# Shaping a helical minibinder against a fungal lipid transfer protein

A phenylalanine sits among the smaller hydrophobic side chains on one face of the target, a phosphatidylglycerol/phosphatidylinositol transfer protein from Agaricomycetidae. A three-helix, 79-residue minibinder is modelled against this face. Every structure and binding outcome here comes from computation, not experiment.

Target sequence: MKFSFSTASLSLLLGSISALSQSIRIGFPSDGASVHAGSKLTVEVDRPDTLTGSTEVAVVIALNSCHNTTCIPPKDILGSILYNGPYNPQFQSTAPPSKPPHQNFTVTIPSAIGKGRAQLAVFHVSLVGAGPEPITEIKNVTLNVL

Starting binder: DEEELKILKKSAENMRKLVDILFDLQDSEKPEDKKLRAEAFEGMKRTFKDFMKQVSSEALKDEFKKDVAGIILERIQQQ

In silico complex, binder last:
């Protein structure tokens, strides 16, 4: 894999210029949260903008140990894939009105993951949008693996 | 369901070709390349829509969504 440092290049090519309302957010877990290797984790992926009901393609949820050093950006290495599949965010009528459209994913933290800091990343793809190219993005939080 | 599996393989192959156009020409300022990139994206949307119409298996629909995300992610990580 060729290592390339260019988040600006990704942003320009794949519709992040129209980034007004296309972004996801990791609604859970919070940045800095502690998790146990081998345990289950709920990952909430929010779609907080006005595109509720739009056709989405997929998300990839991944976890990569920082190996007690500087964390590698998720665009370069995602690590262990915890989920790869459809993304169908819904406005949940049973949730508080302030909660955005979202989908929850129950994933398992790999038992063999290195302890310490790890990057939980969500890669998001949509083929529906105003731009001349697919909408893609990666959002992440740092977890503390115990 | 051999017929729907053939459709999956063909659609994924077409999707890869279209994604390759998007990334291969990403830095070009030539008007014809920008047009070709826009046409490739329209082709991706059409390929996706046609697959979802032709295939009834939810498992194969899920597999195709995984393929599309993987194809795009692979190209992003090669930059």
């Amino acid at each position: 894999m060729k290592f390339s440092f260019s988040t600006a290049s990704l942003s320009l090519l794949l519709g992040s210029i129209s980034a007004l309302s296309q972004s996801i957010r990791i609604g859970f877990p919070s940045d800095g949260a502690s998790v146990h290797a081998g345990s289950k984790l709920t990952v909430e992926v929010d779609r907080p903008d006005t595109l509720t009901g739009s056709t989405e393609v997929a998300v990839v949820i991944a976890l990569n140990s920082c190996h007690n050093t500087t964390c590698i950006p998720p665009k370069d290495i995602l690590g262990s894939i915890l989920y790869n599949g459809p993304y169908n965010p819904q406005f949940q009528s049973t949730a508080p009105p302030s909660k955005p459209p979202h989908q929850n994913f129950t994933v398992t933290i790999p038992s063999a993951i290195g302890k310490g800091r790890a990057q939980l990343a969500v890669f998001h793809v949509s083929l529906v949008g105003a731009g001349p190219e697919p909408i893609t993005e990666i959002k992440n939080v740092t977890l503390n693996v115990l | 369901d051999e017929e729907e599996l053939k459709i999956l393989k063909k659609s994924a192959e077409n999707m890869r070709k279209l994604v390759d156009i998007l990334f291969d020409l990403q830095d070009s300022e030539k008007p014809e390349d920008k047009k070709l990139r826009a046409e490739a994206f329209e082709g991706m949307k059409r390929t996706f829509k046609d697959f979802m119409k032709q295939v009834s298996s939810e498992a194969l629909k899920d597999e195709f969504k995984k393929d599309v995300a993987g194809i795009i992610l692979e190209r992003i990580q090669q930059q």

That phenylalanine is target F123. The binder's helix 3 runs from it to target V57 and P86, while helix 2 covers target L127 and the loop that follows. Each variant mutates the current lead, initially the starting binder, and is compared with it.

## 1. K34A/K65S/K66R/I72A

In helix 3, K65 rests on target V57 and P86, K66 meets target N84, and I72 grazes target F123, V125 and T136. K34 has no steady partner. The variant is predicted to improve binding and becomes the current lead. The binder shifts: S65 hydrogen-bonds to the target's V57 backbone, R66 retains target N84, and A72 packs against target F123. Smaller side chains may let the helix settle closer, though no mutation is isolated.

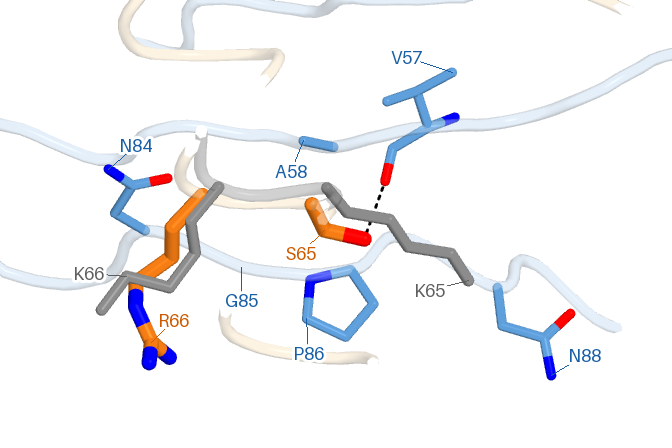
K65S and K66R near target V57, N84 and P86, with old side chains gray, new ones orange and target residues blue. In every panel, a dashed line is a polar contact in that particular model; the text goes by what most predictions agree on, which may be fewer bonds.

## 2. L22M/S65G

L22 in helix 1 contacts target I135, and S65 bonds to the target's V57 backbone. Binding is predicted to be greatly impaired, with no reliable placement of the binder. Glycine has no hydroxyl and destabilizes helices, either of which could contribute.

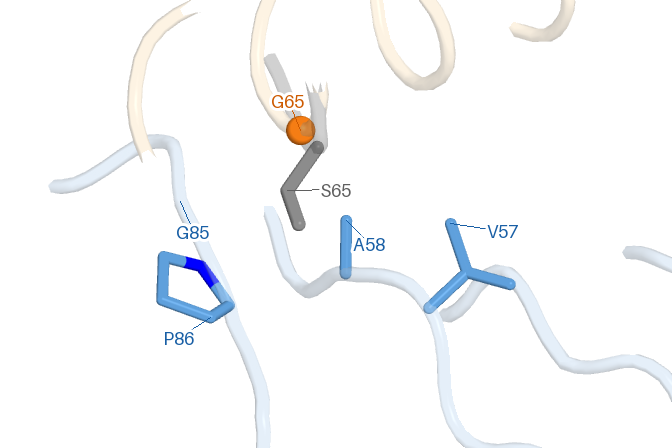
S65G overlaid on the lead's pose, near target V57 and P86.

## 3. R37K/E42S/D62E/R66I

In helix 2, R37 skims target P132 and E42 has no lasting contact. D62 and R66 lie against target P86 and N84. The mutations are predicted to impair binding severely, leaving the pose uncertain. Isoleucine may suit the polar target N84 poorly, but the cause is unresolved.

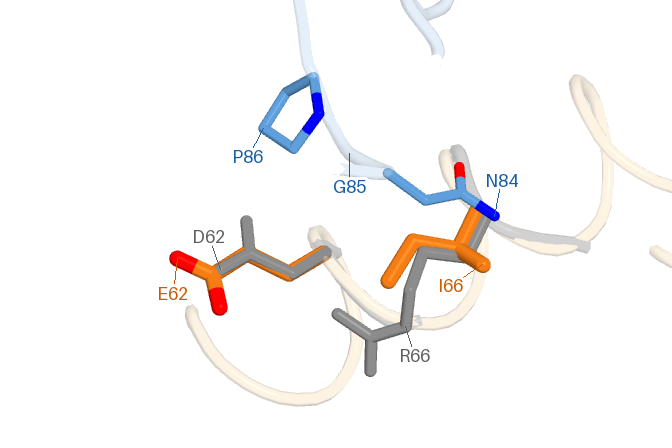
R66I and D62E overlaid on the lead's pose, beside target N84 and P86.

## 4. A34I/F48E

A34 makes no steady contact, whereas F48 in helix 2 covers target T55 and V57. This pair is predicted to impair binding sharply, and no convincing complex emerges. Placing a charge against a largely nonpolar patch is the likely cost.

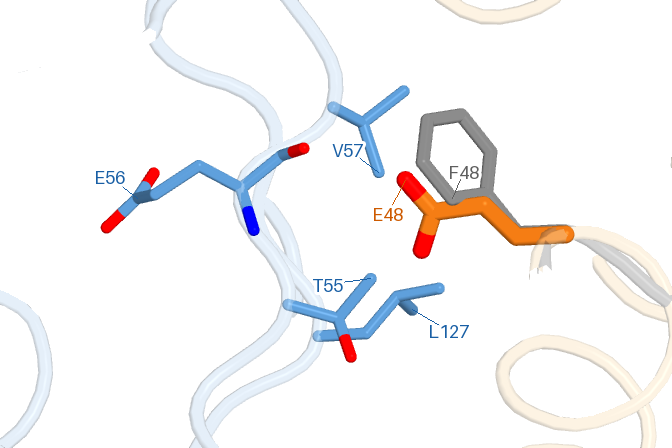
F48E overlaid on the lead's pose, facing target T55 and V57.

## 5. V19M/E42L/F48Y/V68M

V19 brushes target I135 and E42 has no partner. F48 and V68 both rest on target V57. Here binding is predicted to be heavily impaired, without a trustworthy pose. An added hydroxyl and a longer methionine may together crowd target V57.

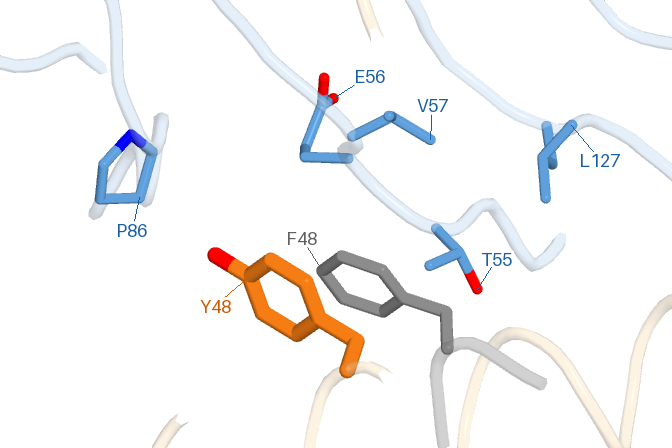
F48Y near target T55, V57 and L127.

## 6. R37E/A69V

R37 lightly touches target P132, while A69 in helix 3 lies just within reach of target A58, V60, N84, F123 and V125. The variant is predicted to impair binding greatly and has no settled pose. With such close neighbours, position 69 may lack room for a branched side chain.

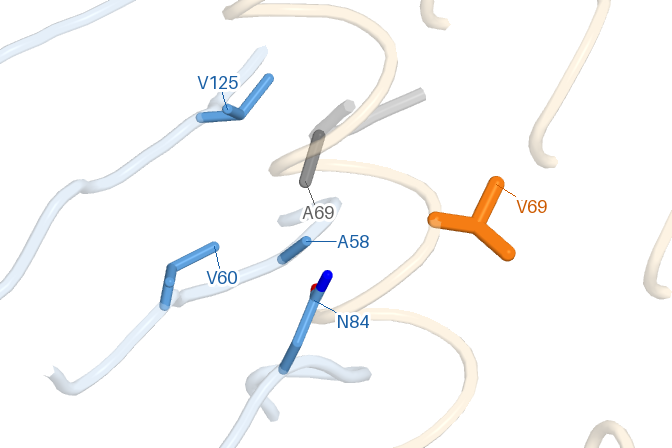
A69V overlaid on the lead's pose, among target A58, V60, N84 and V125.

## 7. F48I/L73F

F48 contacts target T55 and V57, and L73 in helix 3 sits against target L78 and F123. Exchanging aromatic and aliphatic side chains is predicted to impair binding severely, and the placement becomes unreliable. Both positions stay hydrophobic, suggesting that shape matters at one or both.

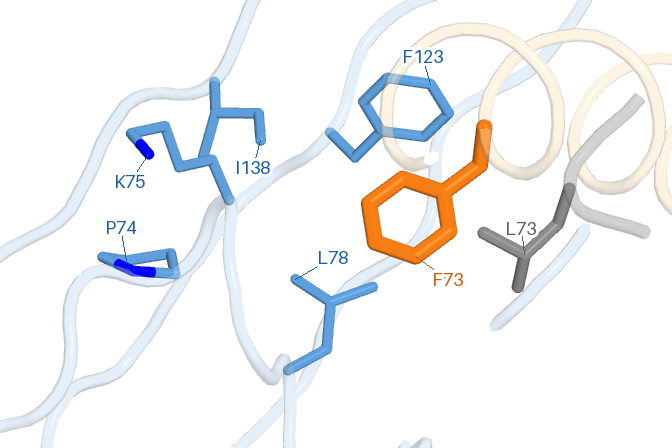
L73F beside target L78 and F123.

## 8. R66M/A72V

R66 lies along target N84, and A72 meets target F123. Again binding is predicted to be strongly impaired, with no dependable pose. Methionine removes a charge at a polar site, while valine adds bulk and favors helices less than alanine; either could be responsible.

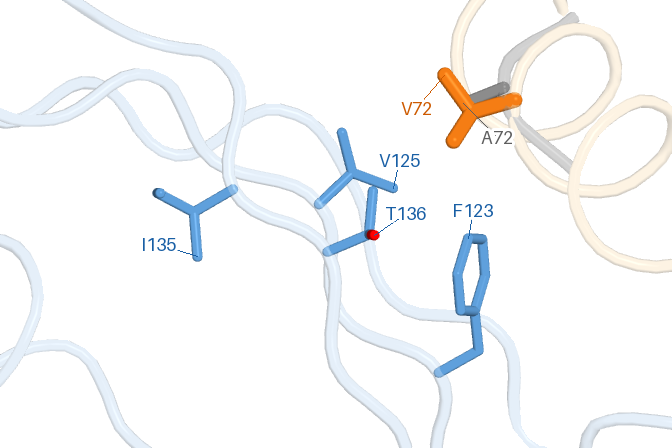
A72V near target F123, V125 and T136.

## 9. F41L/A72F

F41 in helix 2 spans target L127, V128, G131 and I135, while A72 contacts target F123. These changes are predicted to impair binding greatly. The binder shifts, leaving L41 on target P132 and P134 and F72 on target F123, V125 and T136. The new ring's contacts apparently cannot repay the displacement of helix 2.

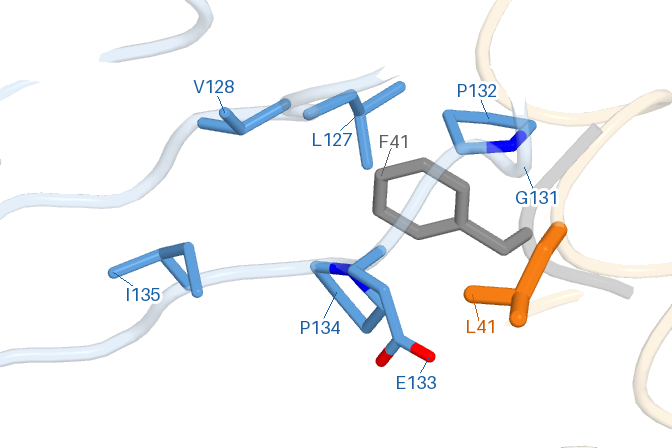
F41L beside target L127, P132, P134 and I135.

## 10. K9A/L22F

Both positions are in helix 1, where K9 has no steady partner and L22 touches target I135. The pair is predicted to improve binding and is carried forward. F22 reaches target P132 as well as I135, and R37 gains a hydrogen bond to the target's P132 backbone. Aromatic rings pack well on proline, making L22F the likelier contributor.

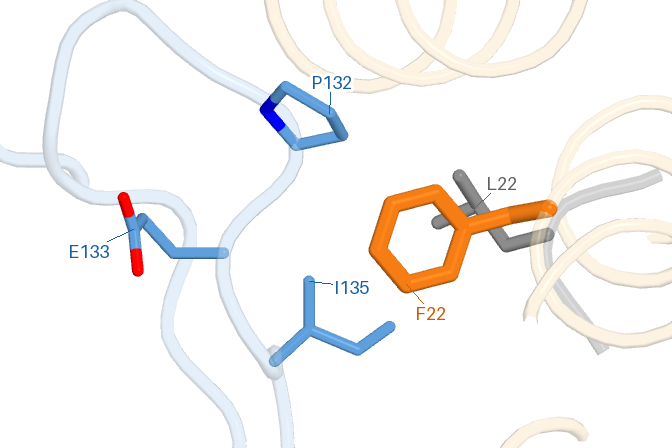
L22F next to target P132 and I135.

## 11. S65K/A72V

S65 bonds to the target's V57 backbone, and A72 now only skims target F123, V125 and T136. The variant is predicted to impair binding substantially. K65 touches target V57 and P86 without the hydrogen bond, V72 packs against target F123 and V125, and M44 loses target L127 and I135. Bulk under helix 3 may disturb the seating of helix 2.

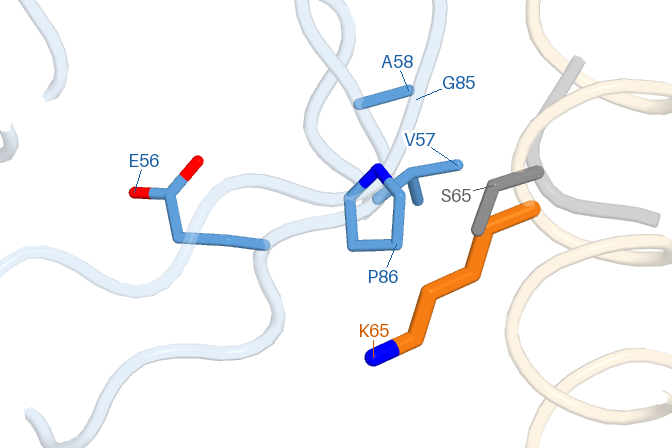
S65K near target V57 and P86.

## 12. F23W/D62Y

F23 in helix 1 rests on target I135, and D62 on target P86. Enlarging both is predicted to impair binding greatly. W23 adds target T136 and Y62 adds target G85, while M44 loses target I135. The contacts alone do not explain so large a decline.

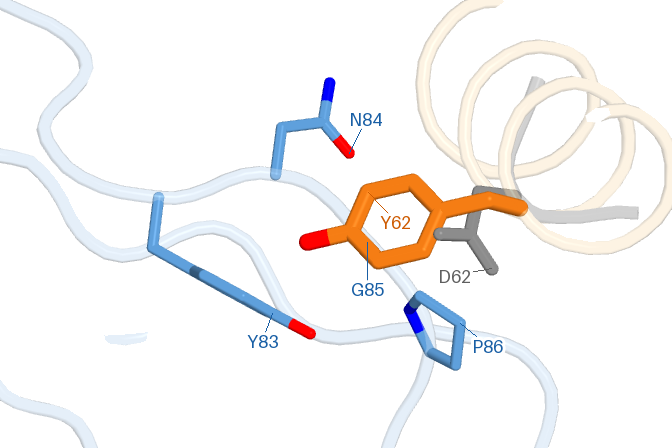
D62Y beside target G85 and P86.

## 13. E42Y/M44Q/K45F/I76W

E42 grazes target A130, and M44 covers target L127 and I135. K45 contacts target L127 and bonds to the target's G129 backbone, while I76 meets target T136. Binding is predicted to be severely impaired, with no credible pose. Making position 44 polar and removing the lysine's hydrogen bond are both plausible causes.

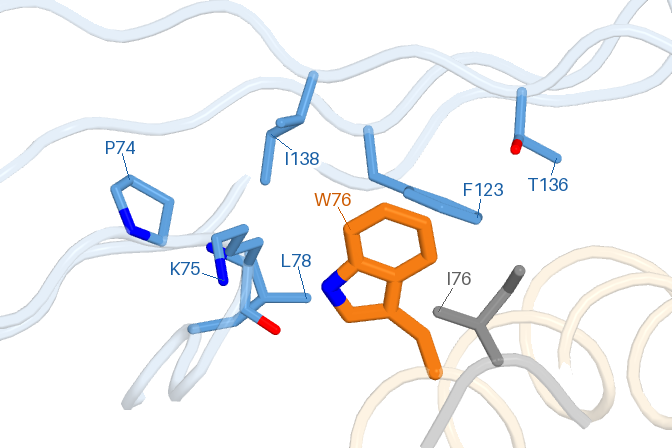
I76W near target K75, F123, T136 and I138.

## 14. A69T/L73M

A69 lies close to target A58, V60 and V125, and L73 packs against target L78 and F123. The combination is predicted to impair binding sharply and leaves the pose undefined. Threonine branches like valine, again suggesting limited room at 69, although L73M may contribute.

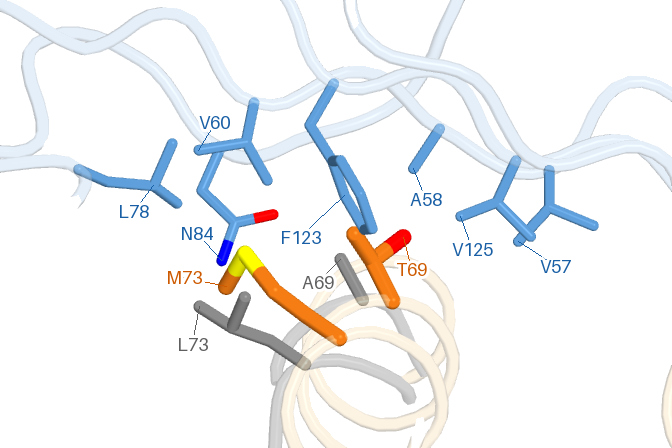
A69T and L73M near target V60, L78, F123 and V125.

## 15. A69L/A72P

Both alanines make only light contact, around target F123 and V125. Replacing them is predicted to impair binding greatly, and no reliable complex forms in the model. Proline probably disrupts helix 3, while leucine may overfill the space at 69.

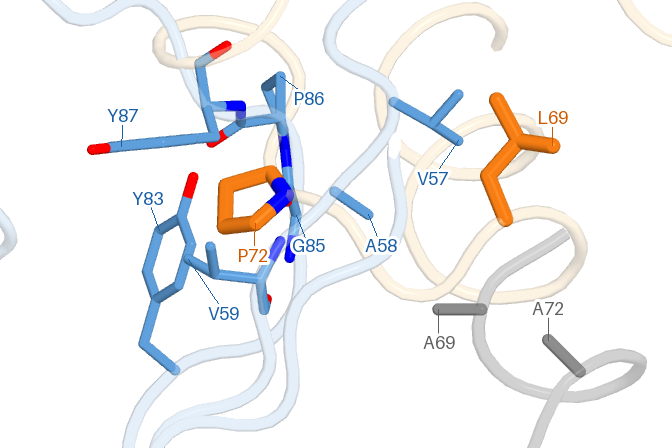
A69L and A72P overlaid on the lead's pose, with target V57, A58 and P86.

## 16. D27G/I76F

D27 lies in a loop without a steady partner, and I76, late in helix 3, touches target T136. This variant is predicted to improve binding and becomes the current lead. F76 packs against target K75, F123, T136 and I138, and F76, Q77 and Q79 hydrogen-bond with target K75. The ring probably fills a hydrophobic recess and steadies the binder's end, though D27G could also help.

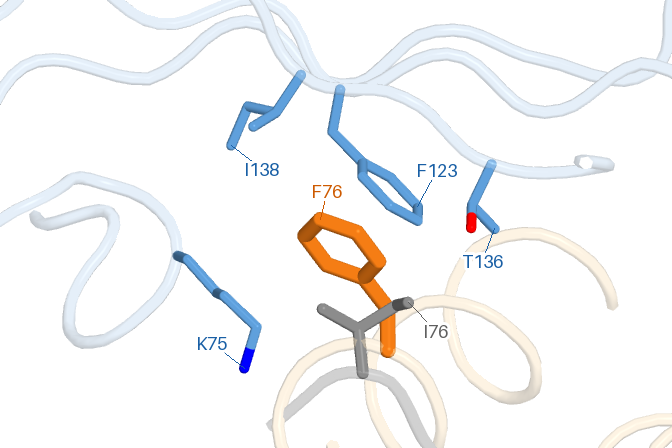
I76F among target K75, F123, T136 and I138.

## 17. F22K/F48L

F22 covers target P132 and I135, and F48 covers target T55 and V57. Removing both rings is predicted to impair binding heavily. K22 keeps only target I135, L48 merely brushes its neighbours, and F76 loses target T136. Reduced nonpolar packing is the likely reason.

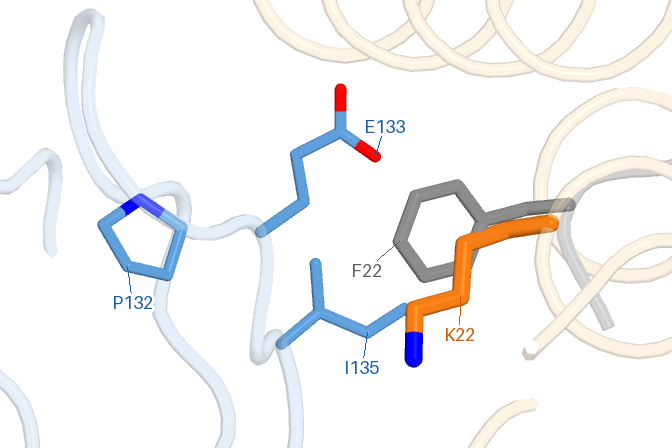
F22K near target P132 and I135.

## 18. F23Q/R37E

F23 contacts target I135, while R37 has no steady partner in this lead. The pair is predicted to impair binding. Q23 only grazes target I135 and T136, E37 meets target P132, and F76 and Q79 lose contacts. Poorer hydrophobic cover, or repulsion between E37 and target E133, may be responsible.

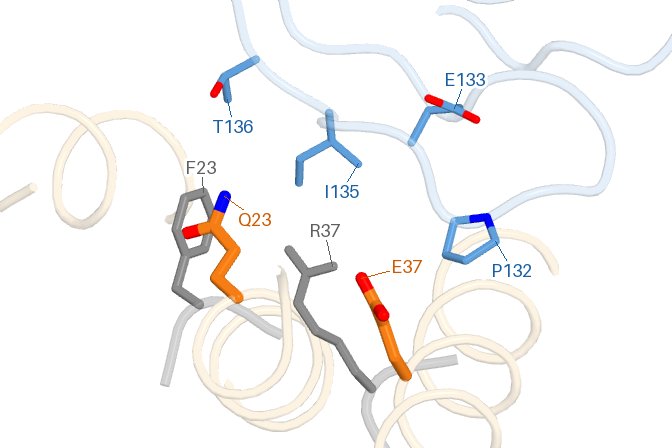
F23Q and R37E near target P132, E133 and I135.

## 19. M44Q/L73I

M44 bridges target L127 and I135, and L73 contacts target L78 and F123. The variant is predicted to impair binding severely, with no secure pose. A polar amide fits poorly between aliphatic side chains, and isoleucine's different branching may add to the cost.

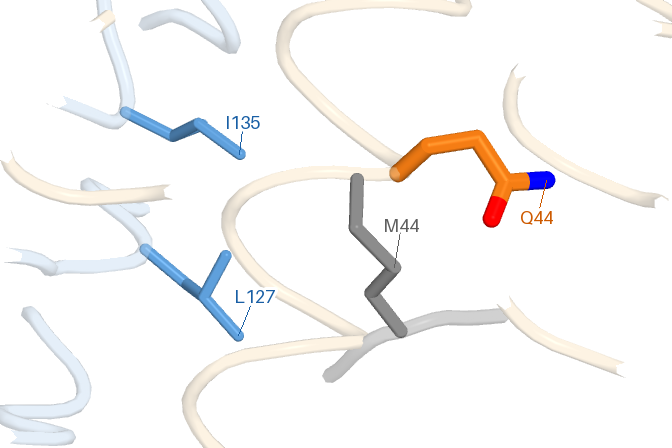
M44Q overlaid on the lead's pose, near target L127 and I135.

## What the target favors

Variant 16 is the best design overall. It carries K9A/L22F/D27G/K34A/K65S/K66R/I72A/I76F, has a confidently modelled interface, and is predicted to bind far better than the starting binder.

Final binder: DEEELKILAKSAENMRKLVDIFFDLQGSEKPEDAKLRAEAFEGMKRTFKDFMKQVSSEALKDEFSRDVAGIALERFQQQ

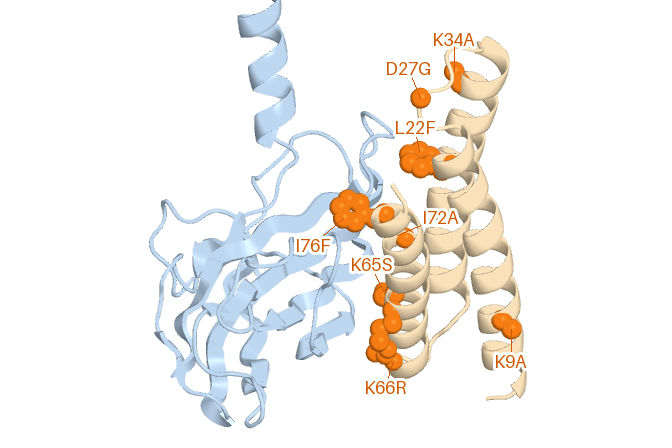
The final complex, with the target pale blue, the binder pale orange and side chains that differ from the start as orange spheres.

Because mutations always come in groups, individual preferences remain inferences. The predictions favor hydrophobic cover on both sides of the interface. Binder F22, F23, F41 and M44 surround target I135 and reach target L127 and P132, while F48 and V68 cover target V57. Binder L73 and F76 pack around target F123, with the helix end hydrogen-bonding to target K75.

Where helix 3 crosses the strands, the predictions favor small residues: alanine at binder positions 69 and 72, and serine at 65 to bond with the target's V57 backbone. Binder D62 and R66 provide a polar edge beside target P86 and N84. The changes to avoid are added bulk or helix breakers at these close crossings, polar replacements at binder positions 22, 23, 44 and 48, and reshaping of F41, F48 or L73, even with other hydrophobic residues.